# Interface edits in a nanobody designed against a 2Fe-2S ferredoxin-type protein

The target is a 2Fe-2S ferredoxin-type domain-containing protein from Bacteriovoracales.

Target sequence: MWQIKVKGLASGKVWTFGIQSDQLRTDILSFLRAQGLPIASSCSGKGQCEKCVFNESNLSCREWVKNWVGKEITFTYL

Starting nanobody, numbered sequentially along the chain: EVQLVESGGGVVQPGGSLRLSCVASRIIEFIITIAWYRQTPGNQRDWLATINFYGIIDYADSVKGRFTVSRDNAKNTVYLQMNSLRPEDTALYYCRDIIKGYWGQGTLVTVSS

Backbone model:
């Protein structure tokens, strides 16, 4: 139903994850880590973690799944 | 079995305040992303707010400005501070760990003169 596509530039891998309705209410970082992606968790929400940023400037711990449904998000270091 | 436990509900007058708590029933079970919901009889649970492990919060428009969520990771506890309460805030309040899918049993808030 709802999906989010993830691309890792370092690995060249692409993932597609299905989203259940209440998963819309969580942040991108927590969601993707729960799917098993090895995204760094040193981000405190303060903009200092390069490895948890997607699409050049979006902090995954500050972005909500509901706003990224049907979109592609790209992590440089995955 | 891990359960989430809500507490702090009670009866309060309009304009009053309450603070609800949500804690995992087992101390070794870390809560990660917690959302608060409420439910009135005959209705689905309404989402109120989500707080992630890093303290970043999203609020429903209906409670923004009156309700505040916070967390104390050392105590594995999330709080819902409810101010300026109205009779329509009367409901059973639930917390949920969105990542693990756990629900609490709920705590009743009654706003009545």
């Amino acid at each position: 139903m709802w999906q989010i596509k993830v691309k890792g530039l370092a690995s060249g891998k692409v993932w597609t994850f299905g989203i259940q309705s209440d998963q819309l209410r969580t942040d991108i970082l927590s969601f993707l880590r729960a799917q098993g992606l090895p995204i760094a968790s040193s981000c405190s929400g303060k903009g200092q973690c390069e490895k948890c940023v997607f699409n050049e400037s979006n902090l995954s711990c500050r972005e909500w799944v509901k706003n990224w449904v049907g979109k592609e998000i790209t992590f440089t270091y995955l | 079995e891990v359960q989430l436990v809500e507490s702090g509900g009670g009866v309060v007058q309009p304009g009053g305040s309450l603070r609800l708590s949500c804690v995992a029933s087992r101390i070794i079970e870390f809560i990660i992303t917690i959302a608060w919901y409420r439910q009135t009889p005959g209705n689905q649970r309404d989402w109120l707010a989500t707080i992630n492990f890093y303290g970043i919060i999203d609020y429903a428009d209906s409670v923004k400005g009156r309700f505040t969520v916070s967390r104390d990771n050392a105590k594995n506890t999330v709080y819902l501070q409810m101010n300026s309460l109205r009779p329509e805030d009367t409901a059973l309040y639930y917390c949920r760990d969105i990542i693990k899918g756990y629900w609490g049993q709920g705590t009743l808030v009654t706003v009545s003169s």

All structures and effects on binding described here are computational predictions, not measurements.

## Y54V

Predicted affinity rises with Y54V, in CDR2. The binder's Tyr54 lies against target Leu29, Cys43 and Cys61 and hydrogen-bonds to the Ser41 backbone, whereas valine keeps only the Cys61 contact. The lost contacts do not explain the gain, although a compact side chain may fit more easily here. This mutant becomes the baseline, the design to which further edits are made.

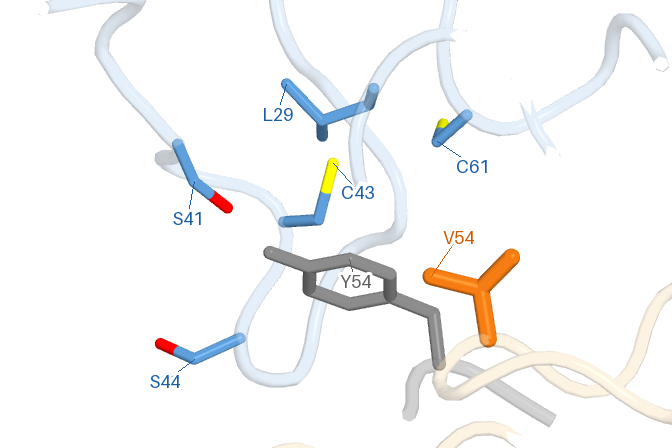
Y54V beside target Leu29, Ser41, Cys43 and Cys61, with the old side chain gray, the new one orange and target residues blue. Here and below, any dashes link polar atoms that lie close in one sampled model; the text follows the consensus of the predictions, so the two can differ.

## N52R, F53M, I57K and D58R

Combining N52R, F53M, I57K and D58R gives a large predicted loss, and the mutant cannot be placed reliably on the target. In the baseline, binder Asn52 hydrogen-bonds to the backbone of target Cys61, and binder Asp58 forms a salt bridge with target Lys66. The added positive charge may be repelled by target Arg62 and Lys66. The edits are discarded.

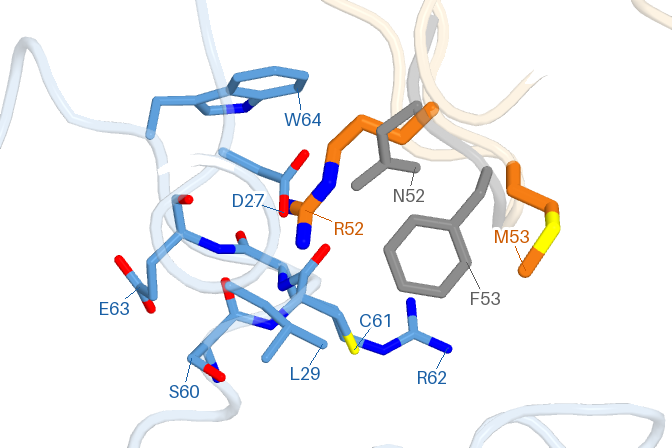
N52R and F53M, superimposed on the baseline pose, near target Asp27, Leu29, Cys61 and Trp64.

## F53Y, V54F and I98D

With F53Y, V54F and I98D, predicted affinity falls sharply. The binder's Tyr53 makes no lasting contact, while Phe54 reaches target Leu29 and Cys43 much as the original tyrosine does. In CDR3, Asp98 only grazes target Arg25 and Thr26, where isoleucine packs, and brings a negative charge near target Asp22. Binder Thr50 also loses its backbone hydrogen bond to the target. Any of these changes could contribute, and the baseline stands.

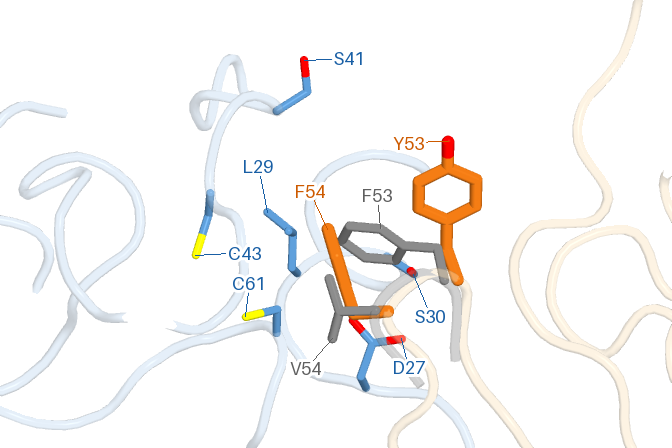
V54F and F53Y with target Leu29, Cys43 and Cys61.

## T50D, D58L and I98L

The T50D, D58L and I98L mutant is expected to be a much weaker binder and is dropped. It has no dependable pose, so only the old contacts offer clues. Binder Thr50 hydrogen-bonds to the backbone of target Arg25 and rests on target Trp64, a setting that may disfavor a charge. Leucine at binder position 58 cannot pair with target Lys66.

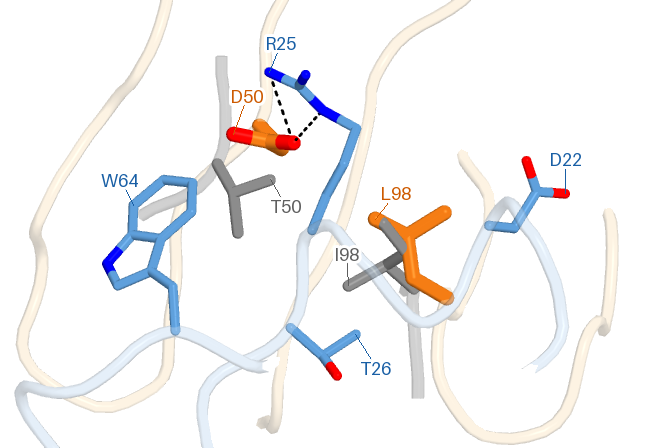
I98L and T50D with target Asp22, Arg25, Thr26 and Trp64.

## T33S, T50A and R96Y

T33S, T50A and R96Y greatly decrease predicted affinity and leave the binding pose uncertain. Alanine lacks the hydroxyl that binder Thr50 offers to the backbone of target Arg25, and tyrosine cannot reproduce the salt bridge between binder Arg96 and target Asp22. These seem likelier causes than trimming binder Thr33, which only brushes the target. None is kept.

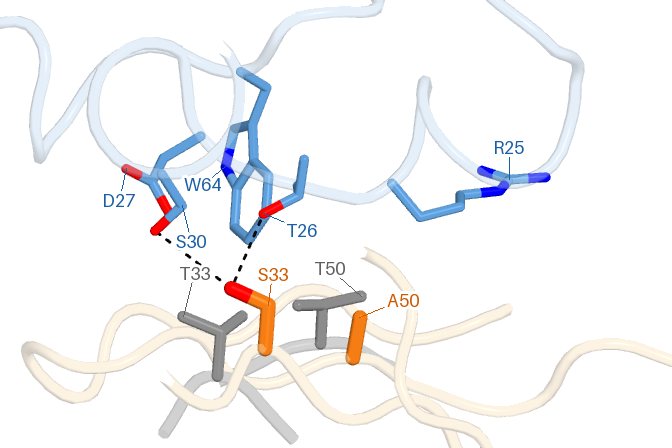
T33S and T50A near target Arg25, Asp27, Ser30 and Trp64.

## I98L

On its own, I98L leaves predicted affinity about the same. Leucine covers target Arg25 and Thr26 as isoleucine does, suggesting that either branched hydrocarbon suits this spot. Binder Asn52 picks up a hydrogen bond to target Asp27 without evident benefit, and the baseline retains Ile98.

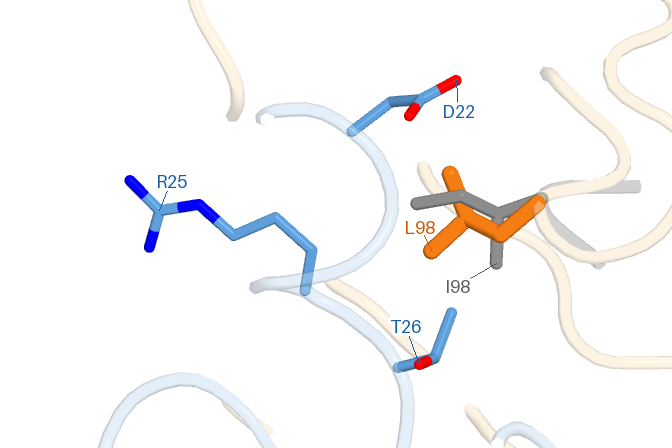
I98L beside target Asp22, Arg25 and Thr26.

## V54R, I56S and I98L

Predicted affinity decreases with V54R, I56S and I98L, which are set aside. Binder Arg54 and Ser56 gain hydrogen bonds to the target backbone at Cys43 and Cys61, respectively, but serine gives up isoleucine's packing against target Arg62. Since I98L alone is neutral, the CDR2 edits are the likelier cause, perhaps because their polar bonds do not repay the loss of nonpolar side chains.

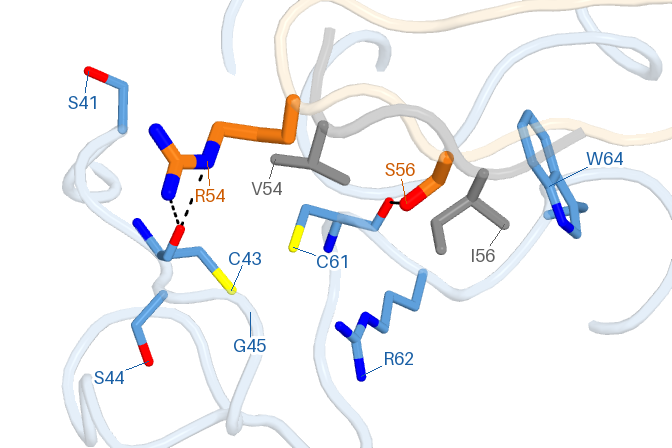
V54R and I56S with target Cys43, Cys61, Arg62 and Trp64.

## I57A, D58Q and I98K

A large predicted loss follows I57A, D58Q and I98K. Binder Gln58 stays against target Trp64 but forfeits the salt bridge to Lys66. Binder Lys98 pairs with target Asp22 instead of covering Arg25 and Thr26, and binder Ile99 also leaves target Thr26. The new salt bridge apparently cannot make up for these losses, so the baseline is unchanged.

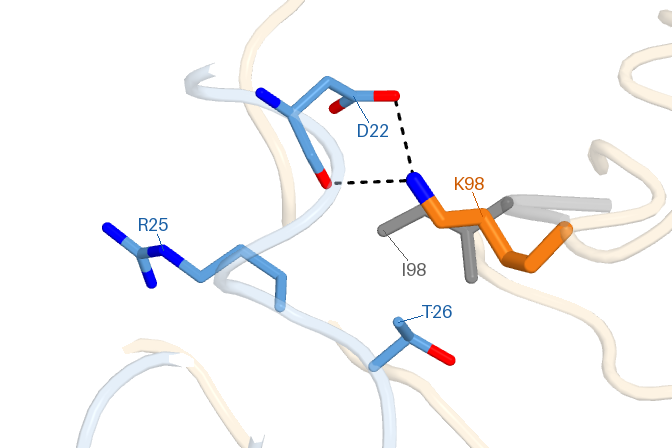
I98K with target Asp22, Arg25 and Thr26.

## T50D, F53E and I99L

When T50D, F53E and I99L are combined, predicted affinity falls steeply and no reliable complex emerges. Acidic groups replace both the threonine beside target Trp64 and the phenylalanine on target Leu29 and Cys61. Burying these charges may be costly, though their effects cannot be separated from that of I99L. The mutant is discarded.

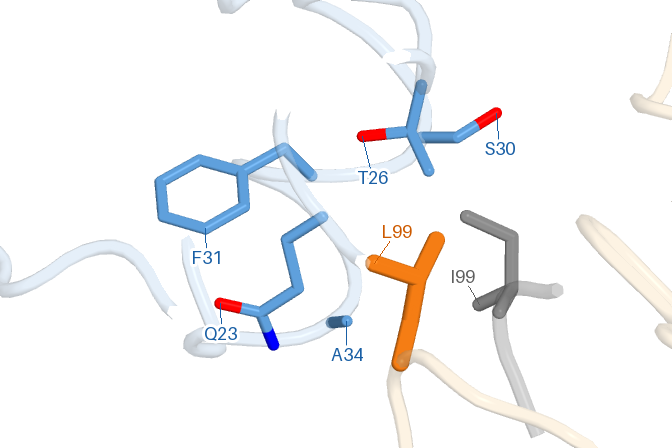
I99L near target Thr26, Ser30, Phe31 and Ala34.

## F53I

F53I produces no appreciable change in predicted affinity. The binder's Phe53 lies on target Leu29 and Cys61, whereas isoleucine holds no persistent contact. The ring's packing therefore appears dispensable, although Phe53 stays in the baseline.

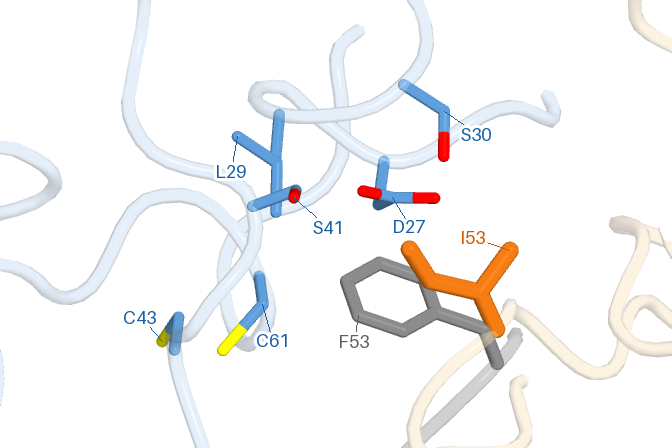
F53I near target Asp27, Leu29 and Cys61.

## T33N, I56M and I99L

The mutant carrying T33N, I56M and I99L is expected to be a stronger binder. In CDR1, Asn33 replaces a marginal contact with packing on target Thr26 and hydrogen bonds to target Ser30 and Asp27, including the latter's backbone. An amide can both donate and accept hydrogen bonds, which suits this polar patch.

Binder Met56 adds target Glu63 to the existing Arg62 and Trp64 contacts, and binder Leu99 extends along the target helix to Phe31 and Ala34. No edit can be credited individually, and all three enter the baseline.

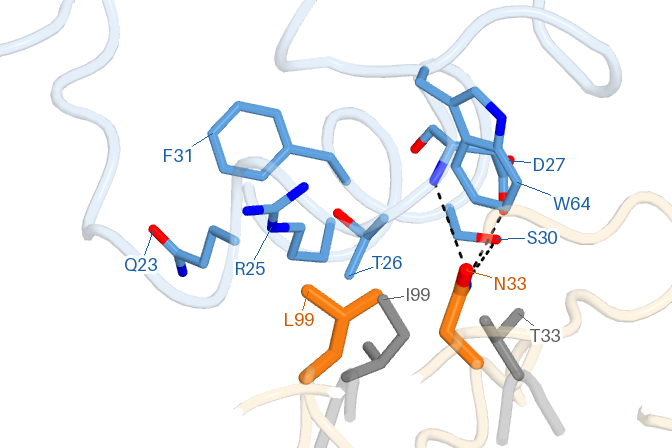
I99L and T33N with target Thr26, Asp27, Ser30 and Phe31.

## I32N, T50N, I57T and I98L

Predicted affinity increases with I32N, T50N, I57T and I98L. Binder Asn32 hydrogen-bonds to target Ser30, whereas isoleucine has no stable contact. Binder Asn50 preserves the bond to the target's Arg25 backbone but no longer rests on Trp64. Binder Thr57 and Leu98 behave like their predecessors, while Leu99 loses target Phe31. The Ser30 bond is a plausible source of the gain but is not isolated. All four edits are carried forward.

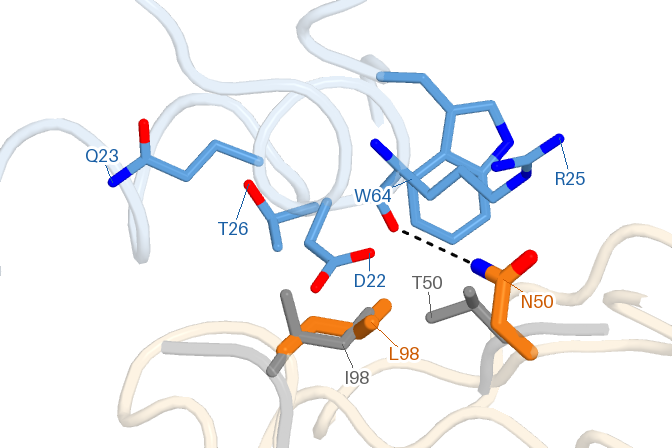
I98L and T50N beside target Asp22, Arg25, Thr26 and Trp64.

## N33F, F53Y and T57S

N33F, F53Y and T57S bring a large predicted loss. Binder Phe33 spreads over target Arg25, Thr26, Asp27 and Trp64 but lacks asparagine's hydrogen bonds, and binder Asn32 loses its bond to target Ser30. Binder Tyr53 only skims target Leu29 and Cys61. Broader packing seems a poor substitute for the polar network, and the baseline is retained.

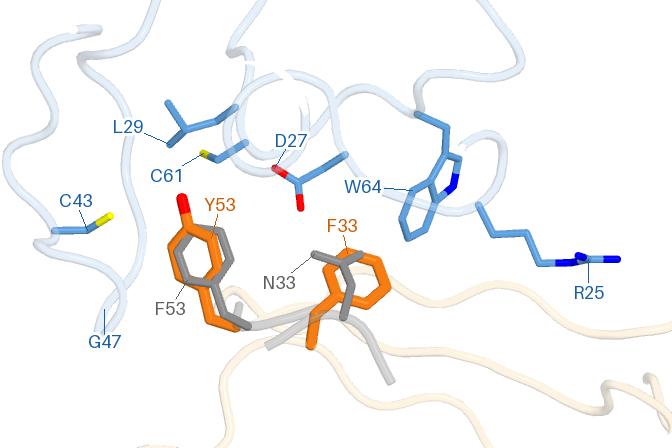
N33F and F53Y with target Arg25, Asp27, Leu29, Cys61 and Trp64.

## I28G, F53T and R96H

Predicted affinity holds roughly steady with I28G, F53T and R96H. Binder position 28 has no lasting contact either way, and Thr53 gives up the ring's packing on target Asp27, Leu29 and Cys61. Binder His96 meets target Asp22 through a hydrogen bond, which may be an adequate replacement for arginine's salt bridge. The edits are not adopted.

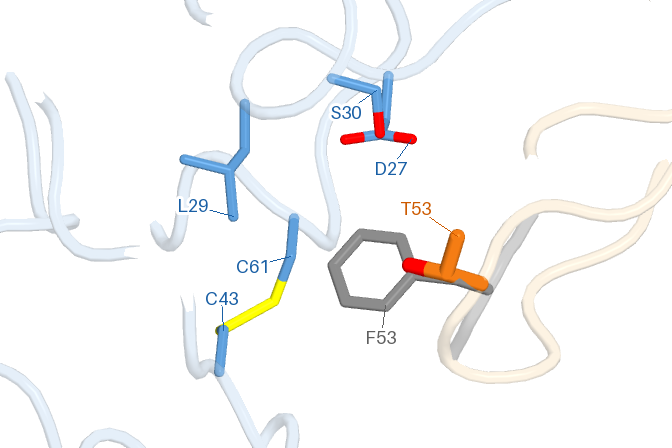
F53T near target Asp27, Leu29, Ser30 and Cys61.

## N33H, F53Y and V54Q

With N33H, F53Y and V54Q, the nanobody is expected to be a far weaker binder. Its His33 hydrogen-bonds to the backbone of target Arg25 rather than to Asp27 and Ser30, and its Asn32 again releases target Ser30. Binder Tyr53 disengages, and Gln54 keeps target Cys61 but loses valine's contacts with Gly45 and Arg62. Disruption of the CDR1 hydrogen bonds is again a possible cause, and the baseline stands.

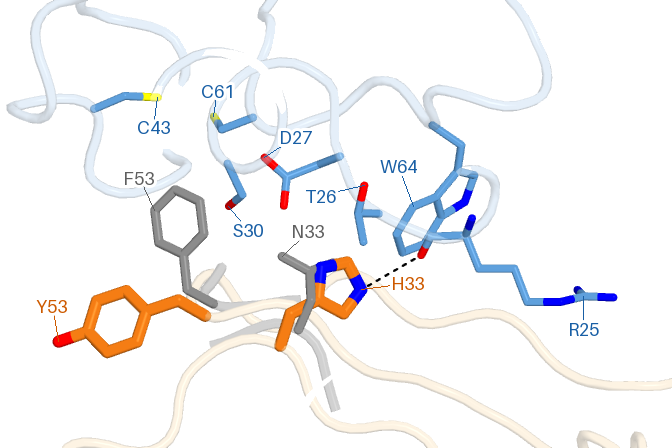
N33H and F53Y with target Arg25, Asp27, Ser30 and Cys61.

## E29Y, F30R and F53T

E29Y, F30R and F53T make little difference to predicted affinity and are not kept. Binder positions 29 and 30 make no sustained contact before or after, which probably explains their tolerance of such different chemistry. Binder Thr53 again trades the ring's packing for a glancing contact with target Ser30.

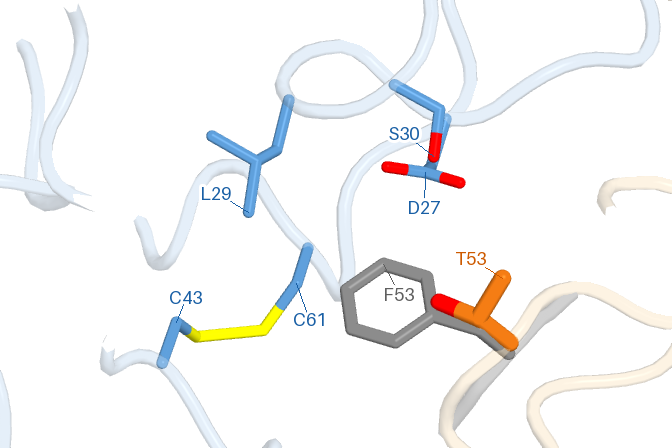
F53T with target Asp27, Leu29, Ser30 and Cys61.

## R96H

R96H alone gives neither a clear predicted gain nor a loss. Histidine still sits against target Asp22, with a hydrogen bond replacing the salt bridge, while the binder's framework Tyr37 loses its bond to the same aspartate. A salt bridge thus seems unnecessary here if a polar contact remains. The baseline keeps Arg96.

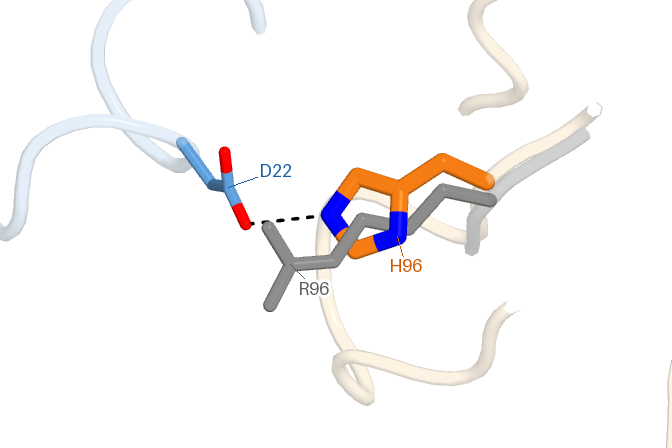
R96H beside target Asp22.

## F53L, D58Y, R96H and L98I

Predicted affinity falls greatly with F53L, D58Y, R96H and L98I, and the mutant is dropped. Binder Tyr58 lies against target Arg25, Trp64 and Lys66 but forms no salt bridge. Binder Leu53 disengages, His96 scarcely reaches target Asp22, and binder Ile98 exchanges target Arg25 for Gln23. Similar edits at binder positions 53, 96 and 98 are tolerated singly, so D58Y is the leading suspect, although a combined effect is possible.

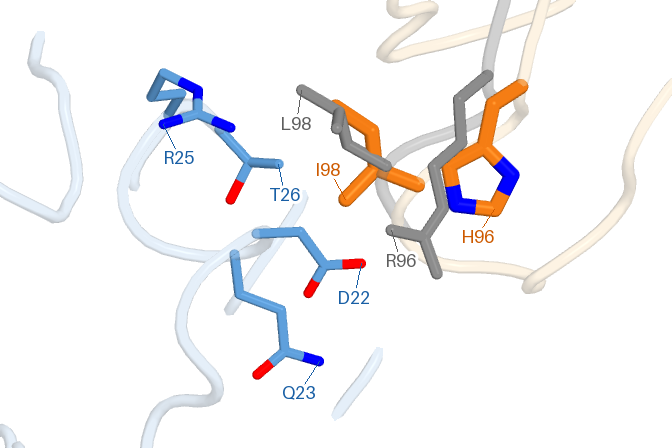
L98I and R96H with target Asp22, Gln23, Arg25 and Thr26.

## Final design: I32N, T33N, T50N, Y54V, I56M, I57T, I98L and I99L

The best design carries these eight edits. Its interface is confidently modelled, and its predicted affinity is far higher than that of the starting nanobody.

Final sequence: EVQLVESGGGVVQPGGSLRLSCVASRIIEFINNIAWYRQTPGNQRDWLANINFVGMTDYADSVKGRFTVSRDNAKNTVYLQMNSLRPEDTALYYCRDLLKGYWGQGTLVTVSS

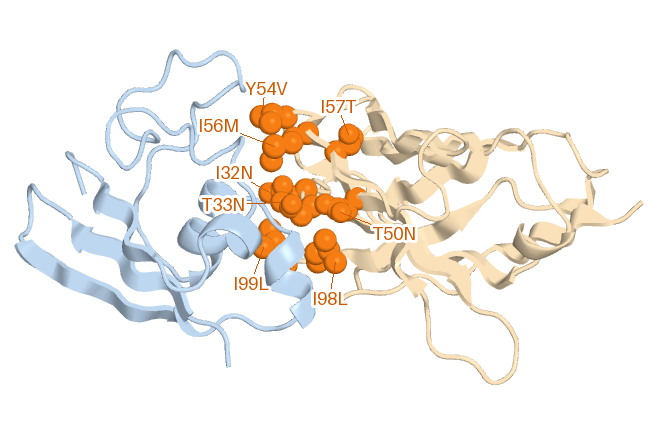
The final complex, with the target pale blue, the binder pale orange and side chains that differ from the start as orange spheres.

The predictions favor small hydrogen-bonding side chains facing target Arg25 to Ser30. Binder Asn32 and Asn33 engage target Ser30, binder Asn33 and Asn52 engage target Asp27, and asparagine or threonine at binder position 50 meets the target's Arg25 backbone. They also favor binder Asp58 opposite target Lys66, and arginine or histidine at binder position 96 opposite target Asp22.

Nonpolar binder residues complete the interface: a compact Val54 on target Cys61, Met56 across target Arg62 to Trp64, framework Trp47 on target Arg25, and leucine or isoleucine at positions 98 and 99 over target Thr26. Binder positions 28 to 30 tolerate the edits tried, and position 53 accepts isoleucine or threonine.

Binder changes to avoid are replacing Asp58, placing a ring at 33, an acid at 50, tyrosine at 53 or a larger residue at 54, and putting a charge at 98. Apart from the comparison of tyrosine with valine at 54, these cautions are inferred from mutants with several edits. Across the series, preserving well-matched polar contacts appears to matter more for predicted affinity than simply touching more of the target.